The target is subunit 4 of the Caenorhabditis biogenesis of lysosome-related organelles complex 1, possibly only one domain of that protein. Its binding site is an elongated helical surface where hydrophobic side chains lie among polar and mostly acidic ones. Every structure and binding outcome described here is computed, and none is measured.

Target sequence: MTGVDDISSNVHKLVGVTAGMNTAASTGPMNLVLDKCSVVLEELRTIQILTETHSEGLSEQLKMTEKNILEMENLFDQIDQLCLFVQKAKSDLDKLEKLYNVVDRQ

Starting design, a 77-residue minibinder: PSDRELARKIVALANEVFEVVGPIAKNYPELARVARSLKRRFDRTVASTDDPEVILRSFKEVLAELREAIREEIERQ

Predicted complex (target, then binder):
Amino acid sequence: MTGVDDISSNVHKLVGVTAGMNTAASTGPMNLVLDKCSVVLEELRTIQILTETHSEGLSEQLKMTEKNILEMENLFDQIDQLCLFVQKAKSDLDKLEKLYNVVDRQ
Amino acid sequence: PSDRELARKIVALANEVFEVVGPIAKNYPELARVARSLKRRFDRTVASTDDPEVILRSFKEVLAELREAIREEIERQ
């Protein structure tokens, strides 16, 4: 009984999470990404300061800037990958729910 | 937060990126031109909509094009 109850509870939690993650602009995941982008922005501010003081080679400052911009792109791409995963999970859970309903009716 | 608040956060982040990149790009005329063009395009999008998905899409395009312009400048070095 406990094992079956745990599975059912986890399925309901997953359905709830997937329902909240249907769009790329969903407030929860997007706020997390924006917070992480703020950390990357602080790195860019450090590069700006080094550029203005000429404390680093100019070529190295460009490479560091490229890396930080790519990191922001990758953070936003994680949302896209989550949306694809959520769509697949919702399809699989829908199939499982239908199978459960058939068995329960016996 | 509301969709309007989310849109404002995205715009604020984008504007901070432009403010930081401007000084970095100052020594590279072609990169500076690209950055100014991208900011004008982003500002036009923000002026035309409050939709966070449209604004985010525009910002993602800006990031990708800015990265490509930086890569091109690196290759010129």

The binder meets the target mainly through helices 1 and 3. Helix 1 runs from target Met30 past Leu41 and Arg45 to Glu52, while helix 3 follows the stretch from target Leu62 to Asp80. Each new design is compared with the working design, the highest ranked so far, which is initially the starting sequence.

K60S/L63Y ranks far lower. In helix 3, binder Lys60 originally rests on target Phe76 and forms a salt bridge with Asp80, while binder Leu63 sits among target Ile69, Met72, Glu73 and Phe76. The edited binder has no reliably predicted placement. Either the lost charge or the bulky, polar tyrosine could be responsible, and this design cannot separate them.

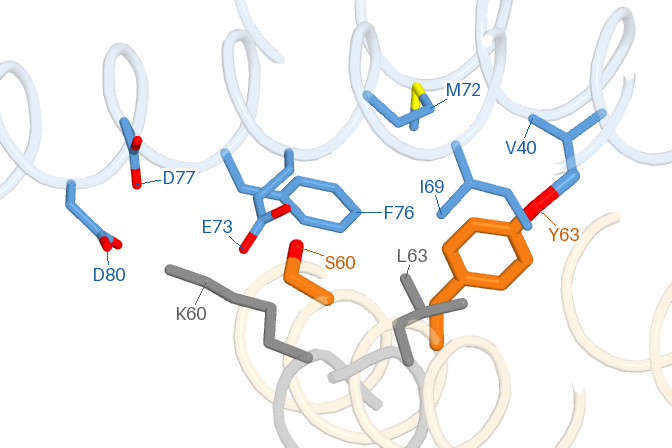
K60S/L63Y near target Ile69, Met72, Glu73, Phe76 and Asp80, with old side chains gray, new ones orange and target residues blue. Each close-up shows one of several predicted models, with close polar atoms joined by dashes; only those that persist from model to model count as bonds in the text.

V20L leaves the ranking essentially unchanged. Binder Val20, in helix 1, lies against target Leu44 and Arg45, and leucine keeps these partners while extending to Gln48. The site appears to have room for the larger aliphatic side chain without rewarding it, so valine stays.

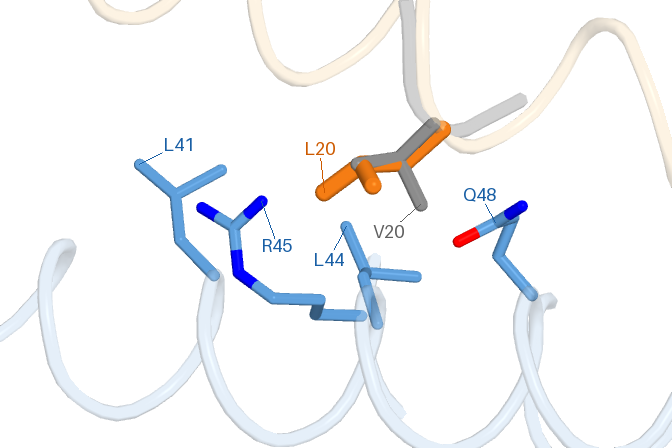
V20L beside target Leu41, Leu44, Arg45 and Gln48.

With L63H, the design ranks far lower. The leucine packing around target Ile69, Met72 and Phe76 is replaced by a complex too uncertain to interpret. An edit at binder position 63 alone is thus enough to undermine the prediction, probably because a polar ring suits this largely hydrophobic patch poorly.

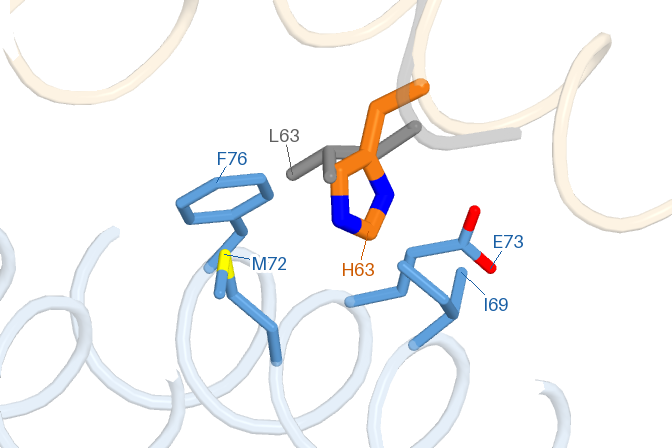
L63H among target Ile69, Met72, Glu73 and Phe76.

Y28F/K60R ranks higher and becomes the working design. In the loop after helix 1, binder Tyr28 hydrogen-bonds to the backbone of target Leu58 and touches Leu62; phenylalanine gives up that bond and packs against both leucines. Binder Arg60 keeps the lysine's contacts with target Phe76 and Asp80 and adds a salt bridge to Asp77. Both edits are chemically sensible, but their contributions are not separated here.

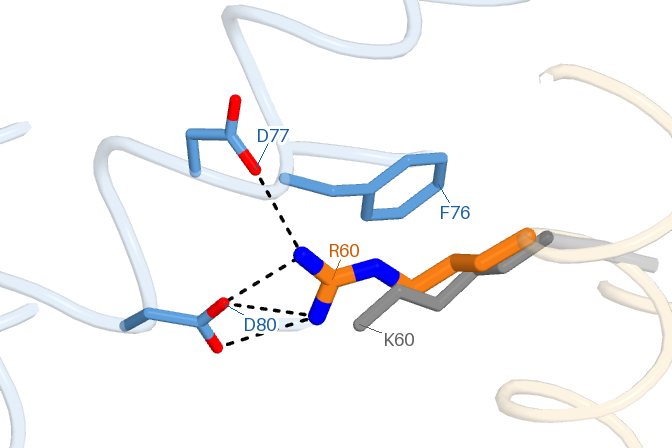
K60R beside target Phe76, Asp77 and Asp80.

The K9Y/A64M design ranks lower. Binder Lys9, in helix 1, hydrogen-bonds to target Asn31, whereas tyrosine finds no lasting partner, and binder Leu13 also loses target Cys37. Position 64 in helix 3 only grazes target Glu73 as either alanine or methionine. Weaker contact along helix 1 is a plausible cause, although neither edit is tested alone.

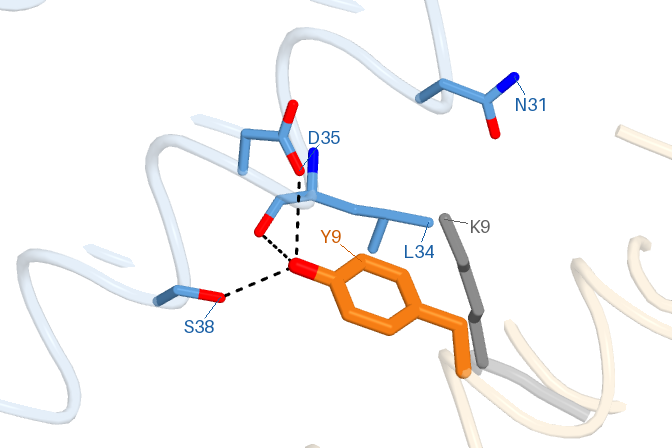
K9Y near target Asn31, Leu34, Asp35 and Ser38.

P23S ranks higher and is carried forward. In the working design, binder Pro23 makes no persistent contact with the target. Serine lies against target Gln48 and hydrogen-bonds to Glu52, and farther along the interface binder Lys9 gains a salt bridge with target Asp35. A small hydroxyl group suits these polar neighbors, and removing a proline may also let helix 1 adopt a more regular shape.

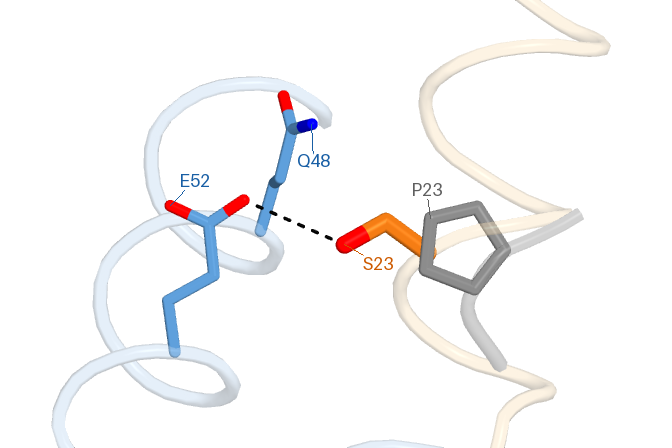
P23S beside target Gln48 and Glu52.

E73G ranks about level with the working design and is not retained. Binder Glu73, late in helix 3, leans on target Leu62, which glycine hardly reaches. Binder Gln77 picks up target Ser59 while some helix 3 packing is lost, suggesting that this edge of the interface can rearrange at little cost.

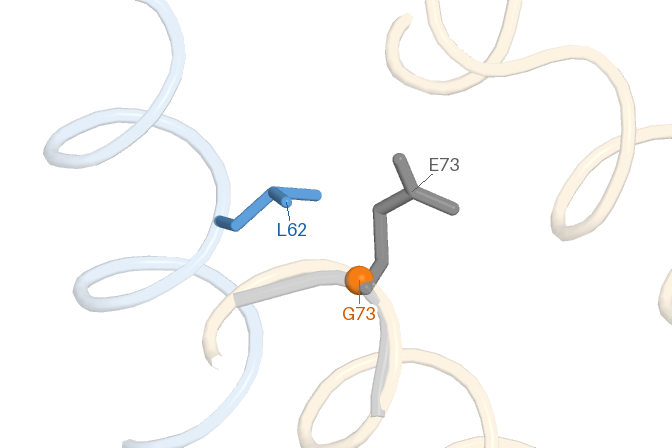
E73G next to target Leu62.

R67E sends the design far lower in the ranking. Binder Arg67, in helix 3, packs against target Leu70 and forms a salt bridge with target Glu73. Glutamate still touches Leu70 but places a negative charge near target Glu66 and Glu73. Exchanging attraction for repulsion on this acidic surface is the likely cause.

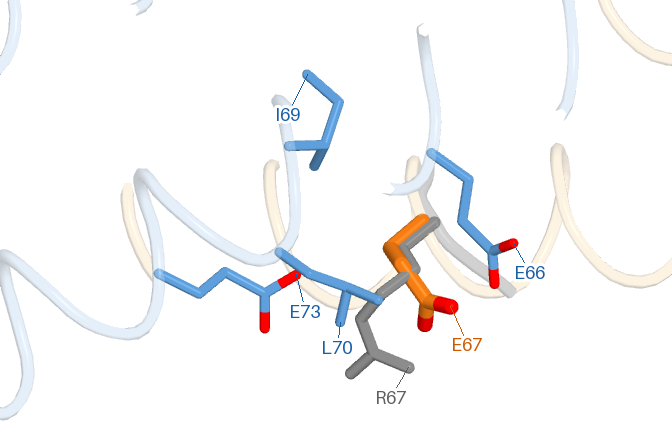
R67E among target Glu66, Ile69, Leu70 and Glu73.

A64I makes no appreciable difference to the ranking, and alanine is kept. Like the alanine, binder Ile64 only brushes target Glu73. The added hydrophobic bulk seems to find little to cover at this peripheral position.

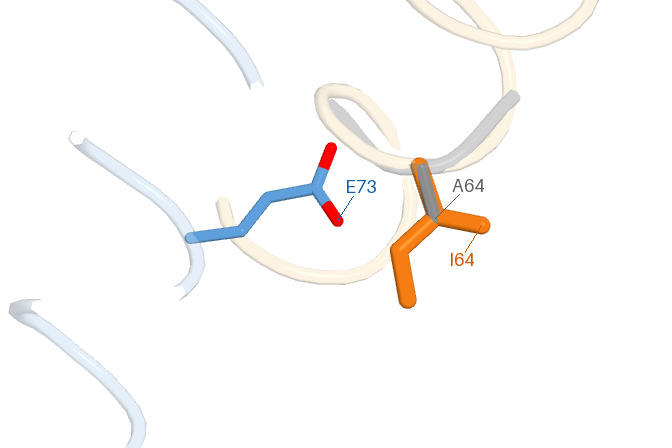
A64I near target Glu73.

L13H/E19D also ranks about the same. In helix 1, binder Leu13 packs against target Cys37, Leu41 and Met72; histidine keeps Leu41 and turns to Leu34, touching it and hydrogen-bonding to its backbone. Binder Glu19 scarcely reaches target Gln48, whereas Asp19 forms a salt bridge with Arg45. New polar interactions may offset lost hydrophobic packing, and neither edit is adopted.

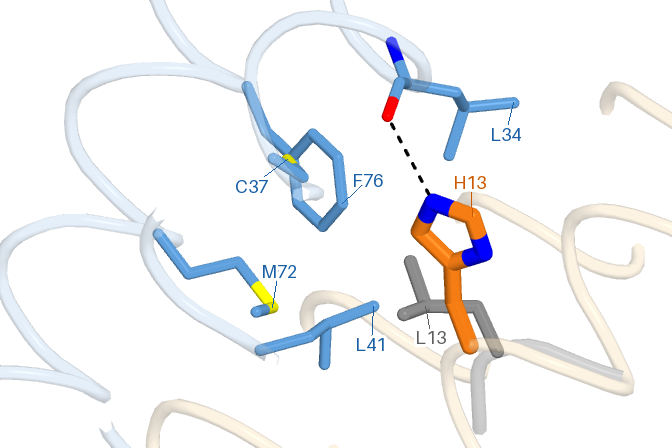
L13H among target Leu34, Cys37, Leu41, Met72 and Phe76.

For L63F, the design ranks lower. Phenylalanine keeps the leucine's contacts with target Ile69, Met72 and Glu73 but loses Phe76, and binder Leu13 and Phe59 both lose target Met72. Together with the tyrosine and histidine designs, this suggests that a rigid ring fits badly here, and worse still when it is polar.

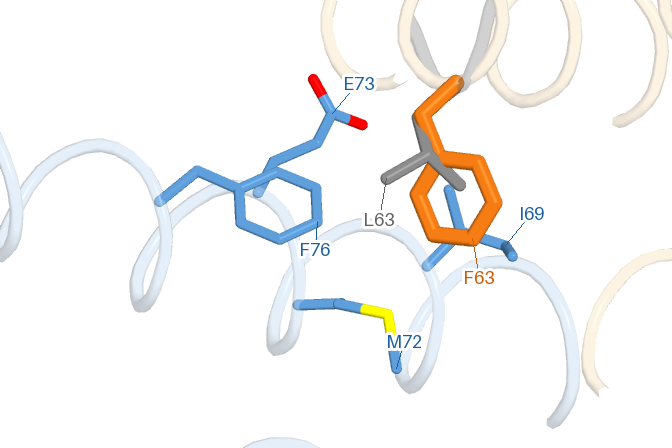
L63F against target Ile69, Met72, Glu73 and Phe76.

S23Q/F28W yields a similar ranking and is set aside. Binder Gln23 remains against target Gln48 but lacks the serine's hydrogen bond to Glu52. Binder Trp28 covers target Leu58 and Leu62, just as phenylalanine does. Either both edits are tolerated or their effects cancel.

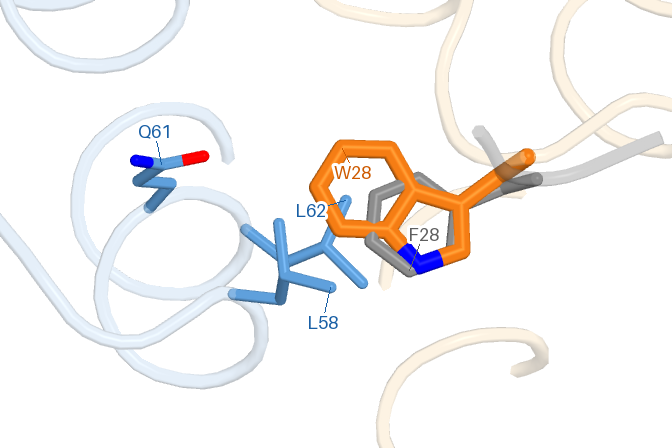
F28W beside target Leu58, Gln61 and Leu62.

R60S ranks on a par with the working design, which keeps its arginine. Binder Ser60 still touches target Phe76 but gives up the salt bridges to Asp77 and Asp80, so these appear dispensable in this setting. By inference, Tyr63 is the likelier cause of the K60S/L63Y result, and Phe28 may account for the Y28F/K60R gain, although the surrounding sequence differs.

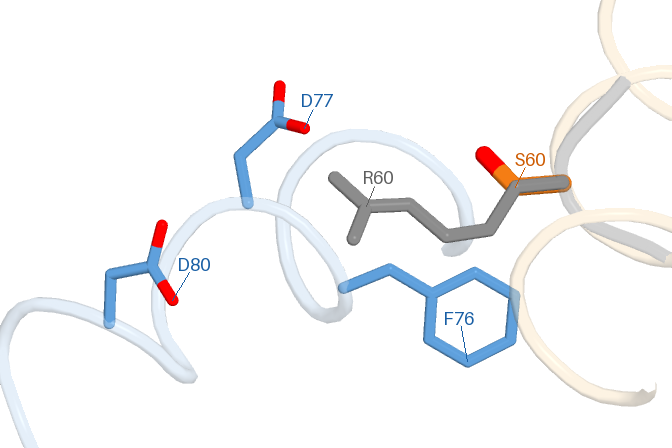
R60S near target Phe76, Asp77 and Asp80.

P1M ranks higher and joins the working design. At the binder's N-terminus, proline touches target Asn31; methionine instead packs against Met30 and Leu34, and its backbone hydrogen-bonds to Thr27. Binder Leu6 loses target Thr27, Asn31 and Leu34, while binder Ile10 gains target Phe76 and binder Leu56 gains Ile79. The flexible hydrophobic side chain may help seat this whole end of the interface.

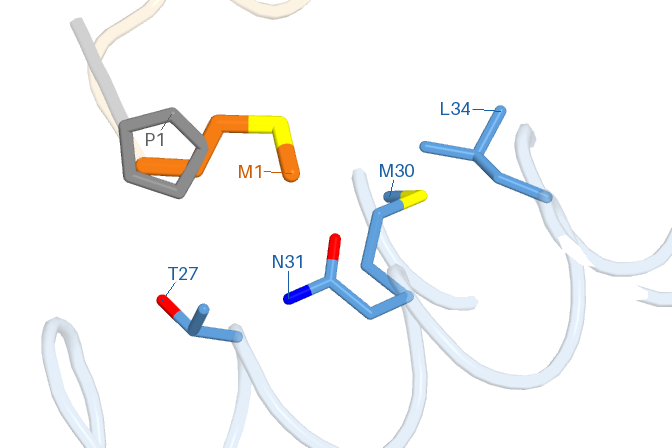
P1M near target Thr27, Met30, Asn31 and Leu34, with the old binder laid onto the new pose.

L56F ranks lower. Binder Leu56, early in helix 3, contacts target Phe76, Ile79 and Asp80, and phenylalanine trades Asp80 for Met30. Meanwhile binder Met1 loses target Met30 and Leu34, and binder Ile10 loses Phe76. The ring may crowd the arrangement that forms with the N-terminal methionine.

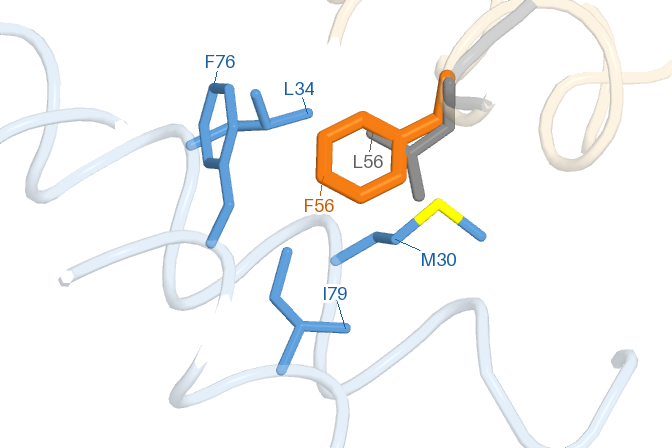
L56F among target Met30, Leu34, Phe76 and Ile79, with the old binder laid onto the new pose.

The E16M design ranks far lower. Binder Glu16, in the middle of helix 1, packs against target Leu41 and forms a salt bridge with Arg45. Methionine preserves the packing but cannot pair with the charge. The hydrophobic contacts of binder Met1 and Ile10 also disappear, so the effect seems to extend beyond the edited position.

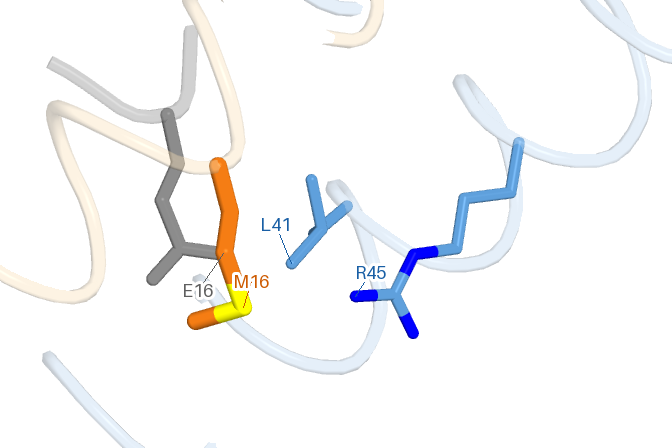
E16M beside target Leu41 and Arg45.

E16V ranks lower. Valine likewise keeps target Leu41 and forfeits the Arg45 salt bridge, with the same losses at binder Met1 and Ile10. The shared decline suggests that the glutamate's charge matters, though the contacts do not explain why valine costs less than methionine.

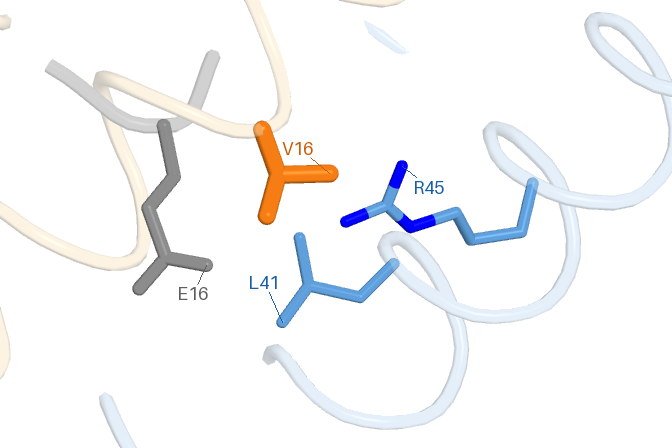
E16V beside target Leu41 and Arg45.

The best design overall carries P1M/P23S/Y28F/K60R. It ranks far higher than the starting design, and its interface is predicted with confidence.

Final design: MSDRELARKIVALANEVFEVVGSIAKNFPELARVARSLKRRFDRTVASTDDPEVILRSFREVLAELREAIREEIERQ

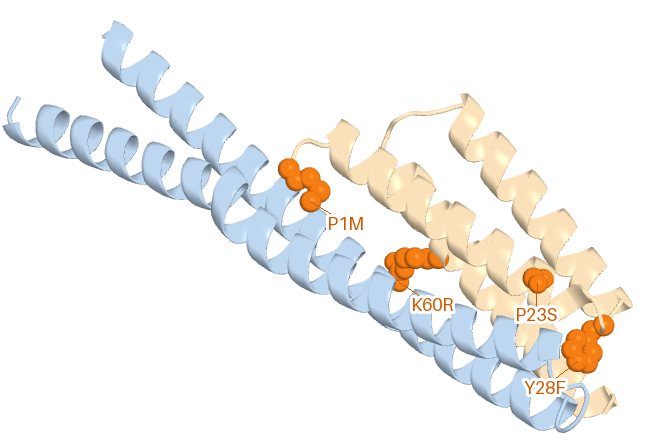
The final complex, with the target pale blue, the binder pale orange and side chains that differ from the start shown as orange spheres.

For this target, the predictions favor a long hydrophobic seam bordered by matching charges. At its center, binder position 63 is best served by leucine against target Ile69, Met72 and Phe76, and leucine is also preferred at position 56, beside target Phe76 and Ile79. Methionine at binder position 1 covers target Met30 and Leu34 at one end. Toward the other, a nonpolar aromatic ring at binder position 28 covers target Leu58 and Leu62. Binder Ile10, Ile24, Phe59, Ile70 and Ile74 add to the modelled packing, although they are never varied.

Along the border, the predictions favor glutamate at binder position 16 facing target Arg45, arginine at position 67 facing target Glu73, and a polar residue such as serine at position 23 beside target Gln48. Binder positions 20, 60, 64 and 73 tolerate the single edits tried. The changes to avoid are rings at binder position 63, especially polar ones, phenylalanine at 56, a hydrophobic replacement for the acid at 16, and a negative charge at 67.